Scientist: The target is the RRM domain of Drosophila melanogaster nucleoporin Nup35: RLSDFWVTIFGFPPGAGSMVLQHFTVCGTIVDVVHAPQNGNWMYVRYSSRIESDKALNYNEKIIAGNVMVGVSRCTDRSVID

The starting nanobody, numbered sequentially along its chain, is: EVQLVESGGGVVQPGRSLRLSCAASGFTFSDYGMHWVRQAPGKGLEWIGNIDTFGITLYNPSLKSLVTISRDDSTNTLYLQMNSLRAEDTAIYYCARNPRKGGRITVNLDGFDSWGKGTLVTVSS

Co-folded model of the target and the binder:
Amino acid sequence: RLSDFWVTIFGFPPGAGSMVLQHFTVCGTIVDVVHAPQNGNWMYVRYSSRIESDKALNYNEKIIAGNVMVGVSRCTDRSVID
Amino acid sequence: EVQLVESGGGVVQPGRSLRLSCAASGFTFSDYGMHWVRQAPGKGLEWIGNIDTFGITLYNPSLKSLVTISRDDSTNTLYLQMNSLRAEDTAIYYCARNPRKGGRITVNLDGFDSWGKGTLVTVSS
């Protein structure tokens, strides 16, 4: 159930993490974030509701900031879903 | 013992900039994300933003054009830069430690258990 509030956002270039995370506030209230170590190209984001995470899923394969394509999927990492 | 001490508050004119500092001690600063929160007179707490252990920031969308958060792990200091200050930015500004060690950041203020005592910023002509 809480797994439905988590998304994985990925594919952005190194160094874009802050910009990408800030963009995804347009989908709703972000309540938890897990960033990849060593400035990796992924992050996990939990929204306050399923409806907000569903909005985030609609960004899969969309271009943000004019030139950054992102992937968005449901998070399946059991270490964060609790 | 965890201690967080804010400084840099005071009276500033509208339109000016101000940088606040938060000096941390009693824990390994580089292992924790850090948050800024403010409380205007007669209002509830308003989360401003955070910076994680990797330097990645997230801001309250209503404040993102006003603020920049940075950290210096070599001096155990968290910073808040505020620009183009307005009268509604008058508040007590607090720093707070993220409740989880490591790379996971929570934005739920109810979970914060390590807070500074705050520094007052008054934006007034």

Colleague: The structures and binding effects, however plausible, are predictions rather than measurements.

Scientist: How would you classify the effect of the binder mutations R104G and T106V on binding?

Colleague: Greatly decreased, by prediction. In the binder's CDR3, Arg104 lies against target Trp6 and Val34 and forms a salt bridge with target Asp32, to which binder Thr106 also hydrogen-bonds. Glycine and valine cannot supply those polar side-chain interactions. That may explain why the mutant has no reliable modelled pose, though neither mutation can be blamed alone.

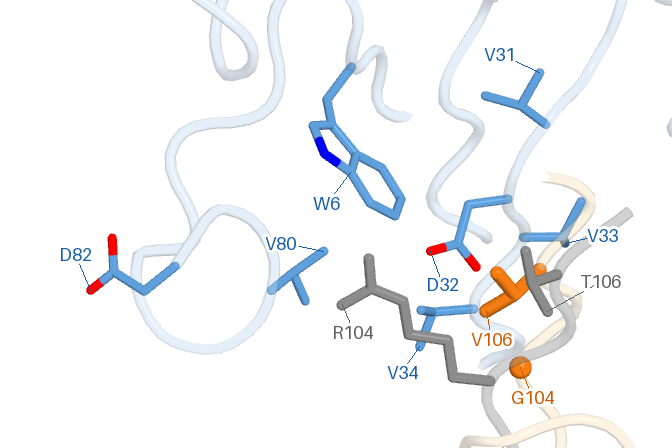
R104G and T106V near target Trp6, Asp32 and Val34, with old side chains gray, new ones orange and target residues blue. In every panel, a dashed line is a polar contact in that particular model; a bond that most other predictions lack is treated as absent in the text.

Scientist: Tighter or looser binding after I56Q and T57E?

Colleague: Looser, the prediction says. In CDR2, Ile56 touches target Ser18 and His35, while the Thr57 backbone hydrogen-bonds to that serine. The mutant cannot be placed with confidence. Losing a hydrophobic side chain and adding a charge next door may disrupt this patch.

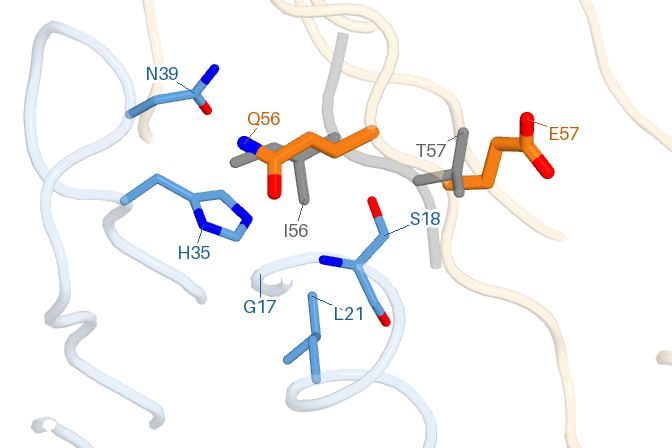
I56Q and T57E near target Ser18, Leu21 and His35.

Scientist: Should the combination D52Q, F54M, I56N and I105R be avoided?

Colleague: Yes, predicted binding drops sharply. Binder Phe54 and Ile56 rest against target His35, which binder Asp52 only grazes, and Ile105 in CDR3 pairs backbone to backbone with target Val33. No convincing pose emerges afterward, perhaps because both loops are disturbed at once.

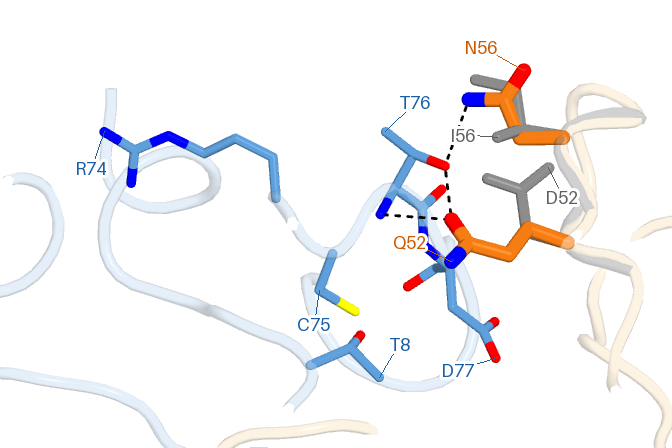
D52Q and I56N, with the old binder laid onto the new pose, near target Thr8, Arg74 and Asp77.

Scientist: For the F54I mutant, which way does binding move, if at all?

Colleague: Upward: predicted binding improves, making this the running best. The CDR2 phenylalanine touches target His35 and Pro37, whereas isoleucine keeps only His35. Binder Ile56 also loses its contact with target Ser18. A smaller side chain may fit more comfortably, but the contacts do not explain the gain.

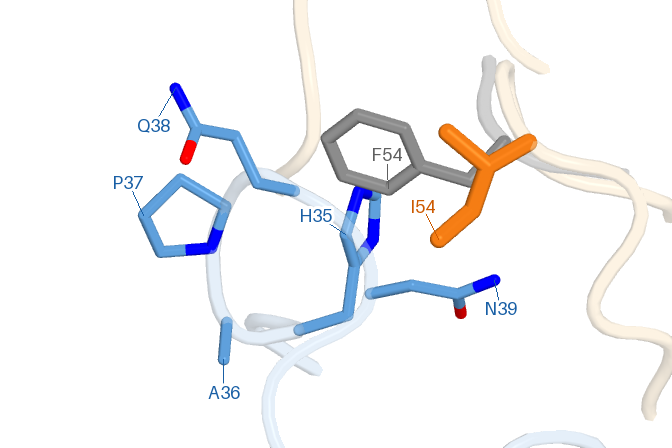
F54I beside target His35, Ala36 and Pro37.

Scientist: With Y59N and G103T added, is binding increased, decreased or unchanged?

Colleague: About unchanged in the prediction, so neither is kept. In CDR2, Asn59 preserves the backbone hydrogen bond to target Gln22, but the tyrosine's packing there goes, as does that of framework Lys64. In CDR3, Thr103 hydrogen-bonds to the backbone of target His35, replacing the glycine's bond to that residue, while binder Asp52 loses its own bond to the histidine.

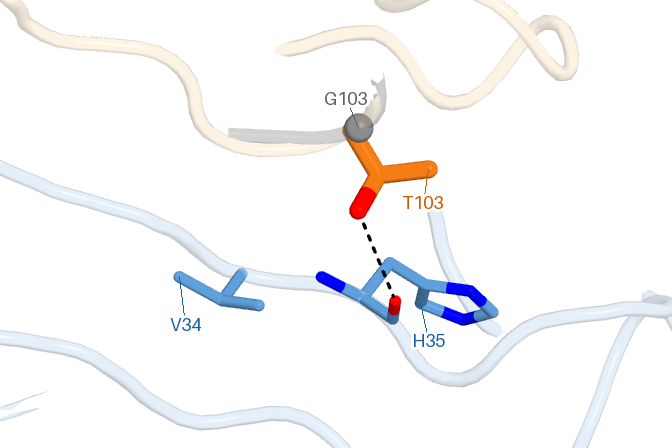
G103T beside target Val34 and His35.

Scientist: Tighter or looser after D52A, I54N, N98D and V107L?

Colleague: Tighter, as computed, and all four join the running best. In CDR3, Leu107 keeps the valine's packing and backbone bond with target Val31 and also reaches target Ile30. Binder Ala52 and Asn54 still touch target His35, although the aspartate's hydrogen bond is gone. Binder position 98 has no lasting contact either way.

Elsewhere, binder Ile56 regains target Ser18, binder Gly103 pairs with the target His35 backbone, and binder Arg104 is no longer near the like charge of target Arg46. Binder Thr106 loses its bond to target Asp32. Fuller hydrophobic packing may help, but no single mutation can take the credit.

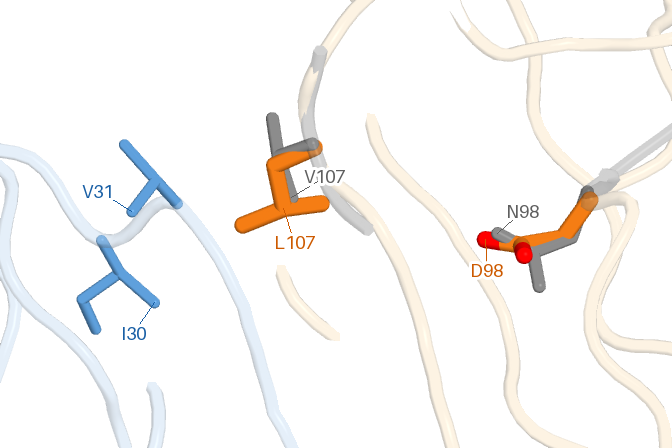
V107L and N98D, shown with target Ile30 and Val31.

Scientist: Should I steer clear of N54D, P99K, I105V and L107V together?

Colleague: Yes, binding is expected to drop. Returning to valine at binder position 107 gives up target Ile30, which fits the idea that leucine's reach matters. Binder Asp54 still touches target His35, Val105 keeps the backbone bond to target Val33, and position 99 stays out of steady contact. The new charges could also contribute.

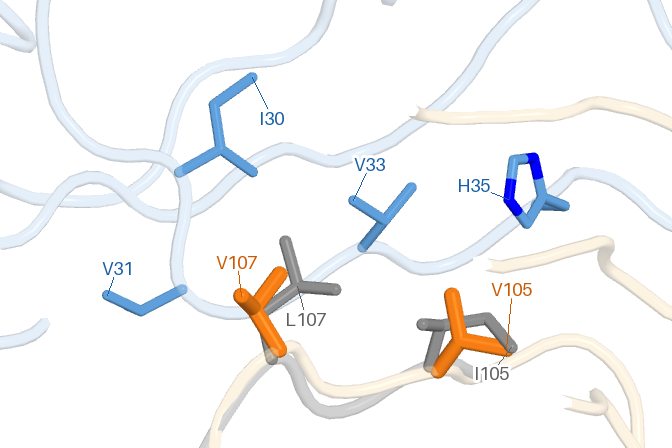
L107V and I105V near target Ile30, Val31 and Val33.

Scientist: What is the direction of any change with N54T, L58S, Y59V and I105F?

Colleague: Steeply downward for predicted binding. Binder Leu58 sits against Leu21 and Gln22 on the target's helix, and binder Tyr59 also covers Gln22. Smaller side chains would plausibly strip away that packing. With no trustworthy pose, and mutations also facing target His35 and Val33, the cause stays uncertain.

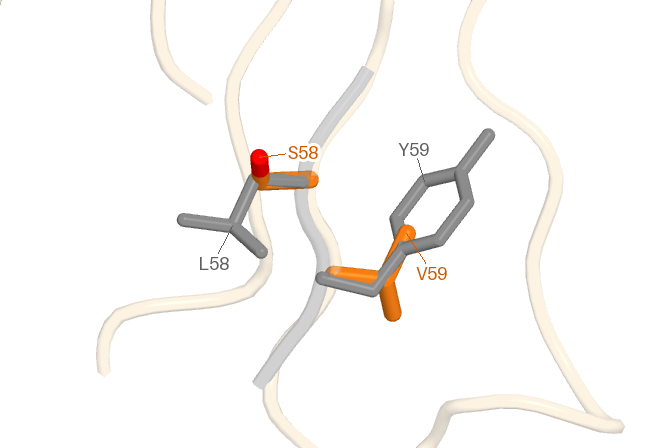
L58S and Y59V, with the old binder laid onto the new pose.

Scientist: How would you classify I56Y, T57N, L58Y and I105Y?

Colleague: As a large predicted decrease. Binder residues 56 to 58 fit against target Gly17, Ser18, Leu21 and Gln22, and binder Ile105 lies along a target strand. Three bulky tyrosines may crowd these close approaches, but the mutant's placement is too uncertain to show it.

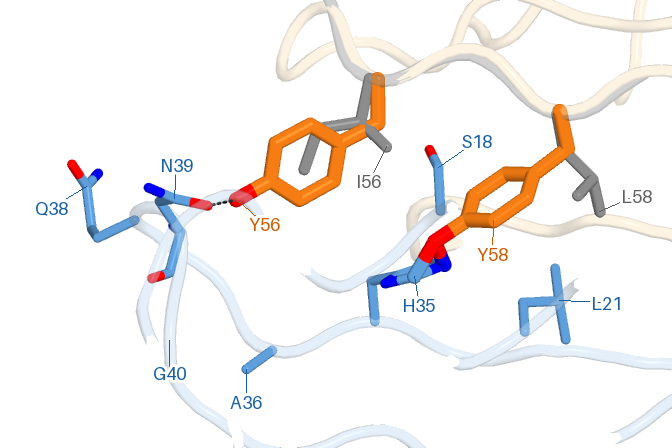
I56Y and L58Y, with the old binder laid onto the new pose, near target Ser18, Leu21 and His35.

Scientist: Do A52S and L107R tighten or loosen binding?

Colleague: They loosen it greatly in the model. Binder Arg107 only skims target Thr29, Ile30 and Val31, losing both the leucine's packing and its backbone bond. Binder Ser52 hardly reaches target His35, where alanine makes contact, and binder Gly103 loses its backbone bond there. A charged group probably suits the hydrophobic patch poorly, though the serine may share the blame.

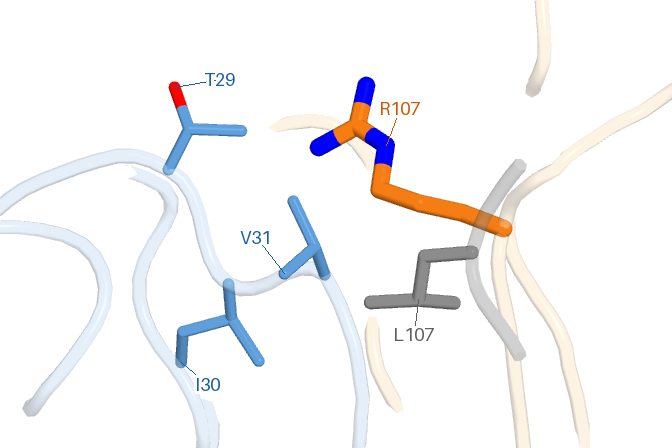
L107R beside target Thr29, Ile30 and Val31.

Scientist: Should T57S be avoided?

Colleague: Yes, modelled binding falls. Binder Thr57 hydrogen-bonds to target Ser18 through both backbone and side chain, while serine keeps only the backbone bond. Binder Tyr59 also stops packing against target Gln22, and a new salt bridge from binder Arg104 to target Asp82 apparently fails to compensate. Threonine's methyl group may help orient its hydroxyl.

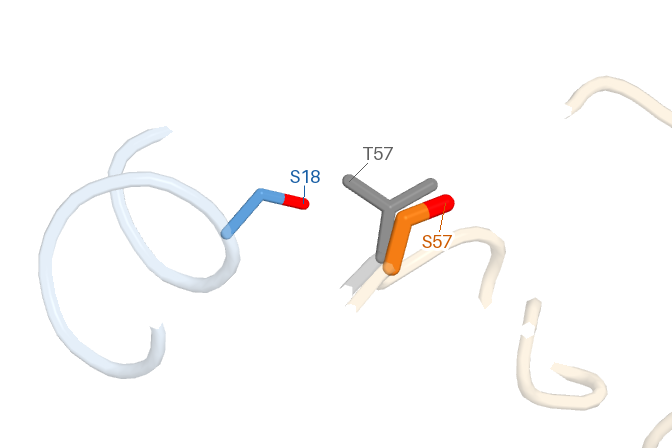
T57S beside target Ser18.

Scientist: For T53Y, N54G, G103L and I105V, which way does binding go?

Colleague: Downward, according to the prediction. Binder Leu103 adds packing against target His35, Ala36 and Pro37, and binder Val105 against target Val33. However, Gly54 gives up the asparagine's contact with target His35, Tyr53 finds no steady partner, and binder Leu107 loses its backbone bond to target Val31. The added packing may come at the cost of strand pairing.

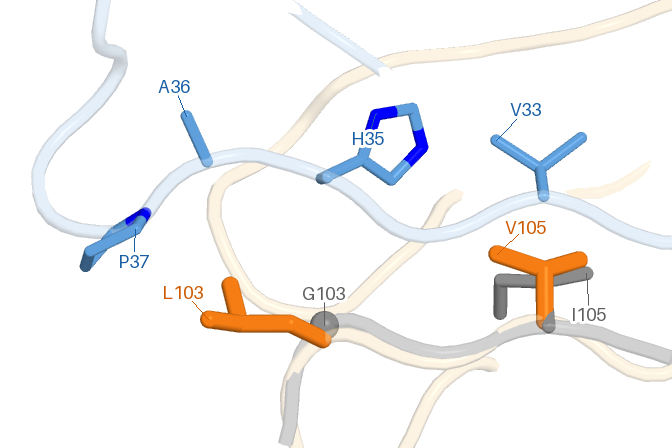
G103L and I105V near target Val33, His35, Ala36 and Pro37.

Scientist: And I105V alone: increased, decreased or unchanged?

Colleague: Predicted binding is essentially unchanged, and the running best keeps isoleucine. Valine retains the backbone bond to target Val33 and adds packing there, while binder Gly103 loses its bond to target His35. This suggests that the earlier losses involving I105V owe more to the accompanying mutations.

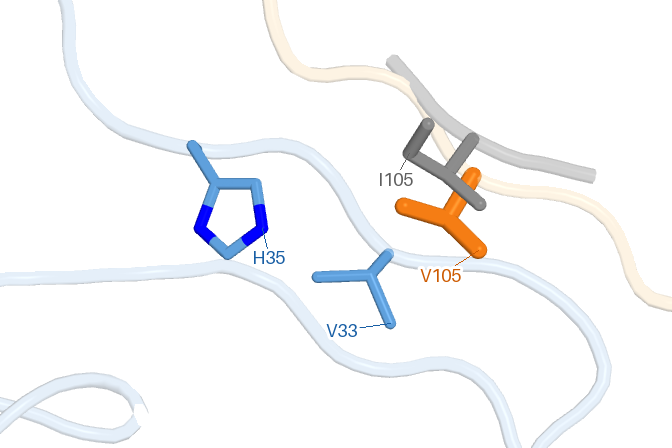
I105V beside target Val33 and His35.

Scientist: Tighter or looser with T57Y, L58M, R104I and L107F?

Colleague: Far looser, by prediction. Binder Ile104 keeps target Val34 but loses the arginine's contact with Trp6 and salt bridge to Asp32. Binder Tyr57 lacks the side-chain bond to target Ser18, and binder Tyr59 lets go of target Gln22. The new Met58 and Phe107 additionally reach target Thr25 and Val33, respectively, but extra hydrophobic contact seems a poor substitute for those polar interactions.

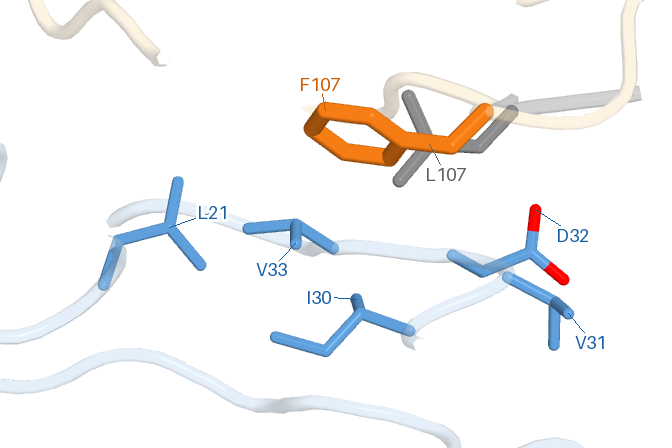
L107F near target Leu21, Ile30, Val31 and Val33.

Scientist: Is the pair R100H and N108L one to avoid?

Colleague: No, it boosts predicted binding, and both enter the running best. In CDR3, Asn108 has no steady contact, whereas leucine settles against target Val31, extending the hydrophobic patch beside binder Leu107. Binder Arg100 only brushes target Asp32, and histidine makes no lasting contact. The new packing is a plausible cause, but the two mutations are not separated.

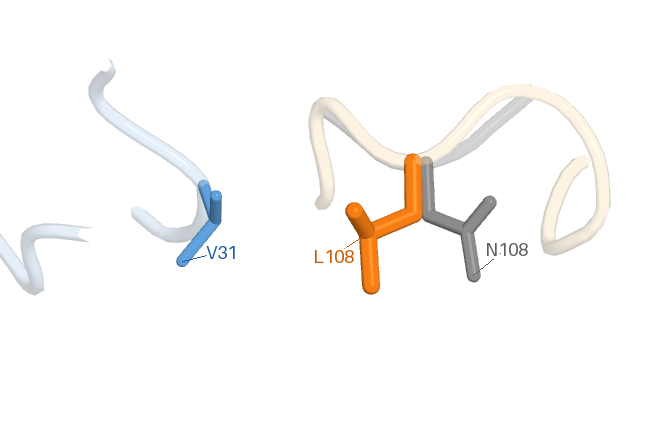
N108L beside target Val31.

Scientist: In which direction, if any, do N54E and I105V shift binding?

Colleague: Downward: computed binding deteriorates. Binder Glu54 leaves target His35 to touch Pro37 and hydrogen-bond to the backbones of Gln38 and Asn39. Binder Ala52 also loses target His35, and binder Ile56 loses target Gly17. Val105 keeps its backbone bond and is roughly neutral in the previous running best, so I suspect the glutamate draws CDR2 out of position.

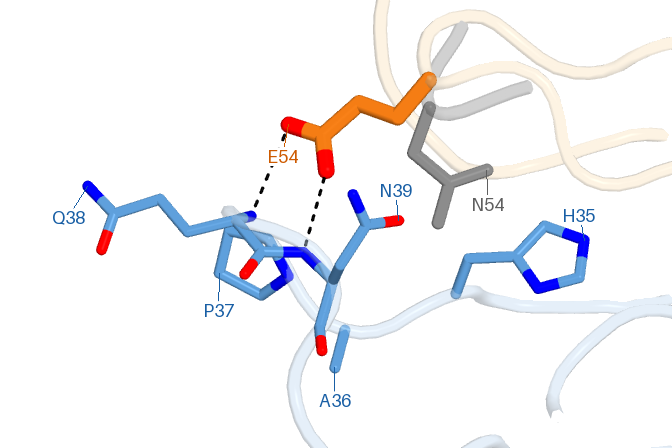
N54E near target His35, Pro37, Gln38 and Asn39.

Scientist: How would you classify the effect of I56E?

Colleague: Predicted binding is greatly decreased. Like isoleucine, the glutamate touches target Gly17 and His35, but it trades packing against target Ser18 for hydrogen bonds. Those bonds probably cannot repay the cost of removing water from a charged group in this snug site.

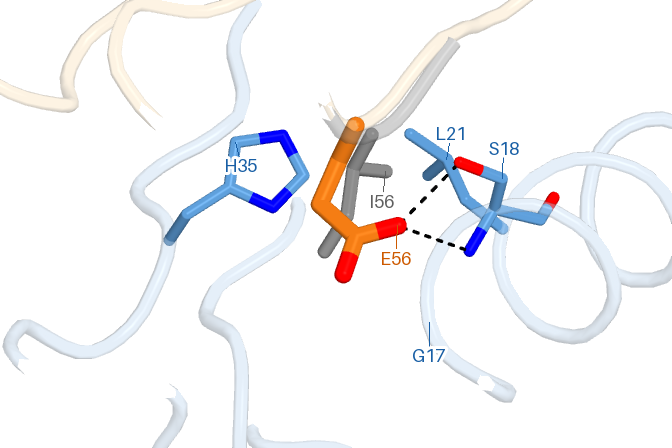
I56E near target Gly17, Ser18, Leu21 and His35.

Scientist: Which design is best overall?

Colleague: The one carrying D52A, F54N (by way of isoleucine), N98D, R100H, V107L and N108L. It is predicted to bind far better than the start, with a confidently modelled interface. Its sequence is: EVQLVESGGGVVQPGRSLRLSCAASGFTFSDYGMHWVRQAPGKGLEWIGNIATNGITLYNPSLKSLVTISRDDSTNTLYLQMNSLRAEDTAIYYCARDPHKGGRITLLLDGFDSWGKGTLVTVSS

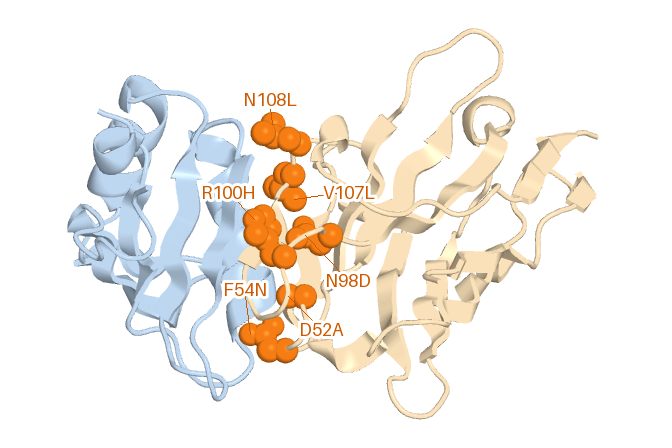
The whole final complex, with the target pale blue, the binder pale orange and side chains that differ from the start as orange spheres.

Scientist: So what does this target want from a binder?

Colleague: The predictions favor a CDR3 that runs along the target's strand, with binder Gly103, Ile105 and Leu107 making backbone bonds to target His35, Val33 and Val31. Position 105 accepts isoleucine or valine. Leucines at 107 and 108 cover the target's Ile30 and Val31 patch, and binder Arg104 supplies a positive charge for target Asp32 and a long chain for Trp6 and Val34.

In CDR2, they favor hydrophobic Ile56 between the target's helix and His35, Thr57 bonding to target Ser18, and Leu58 against target Leu21 and Gln22. Binder Tyr59 bonds to that glutamine through its backbone, and its ring appears less essential. Compact Ala52 and Asn54 sit against target His35.

They disfavor glutamate at binder position 56 and serine at 57. Less certainly, because the evidence comes from combined mutations, they also argue against charge at 54 or 107, removing Arg104, and crowding positions 56 to 58 with aromatic rings.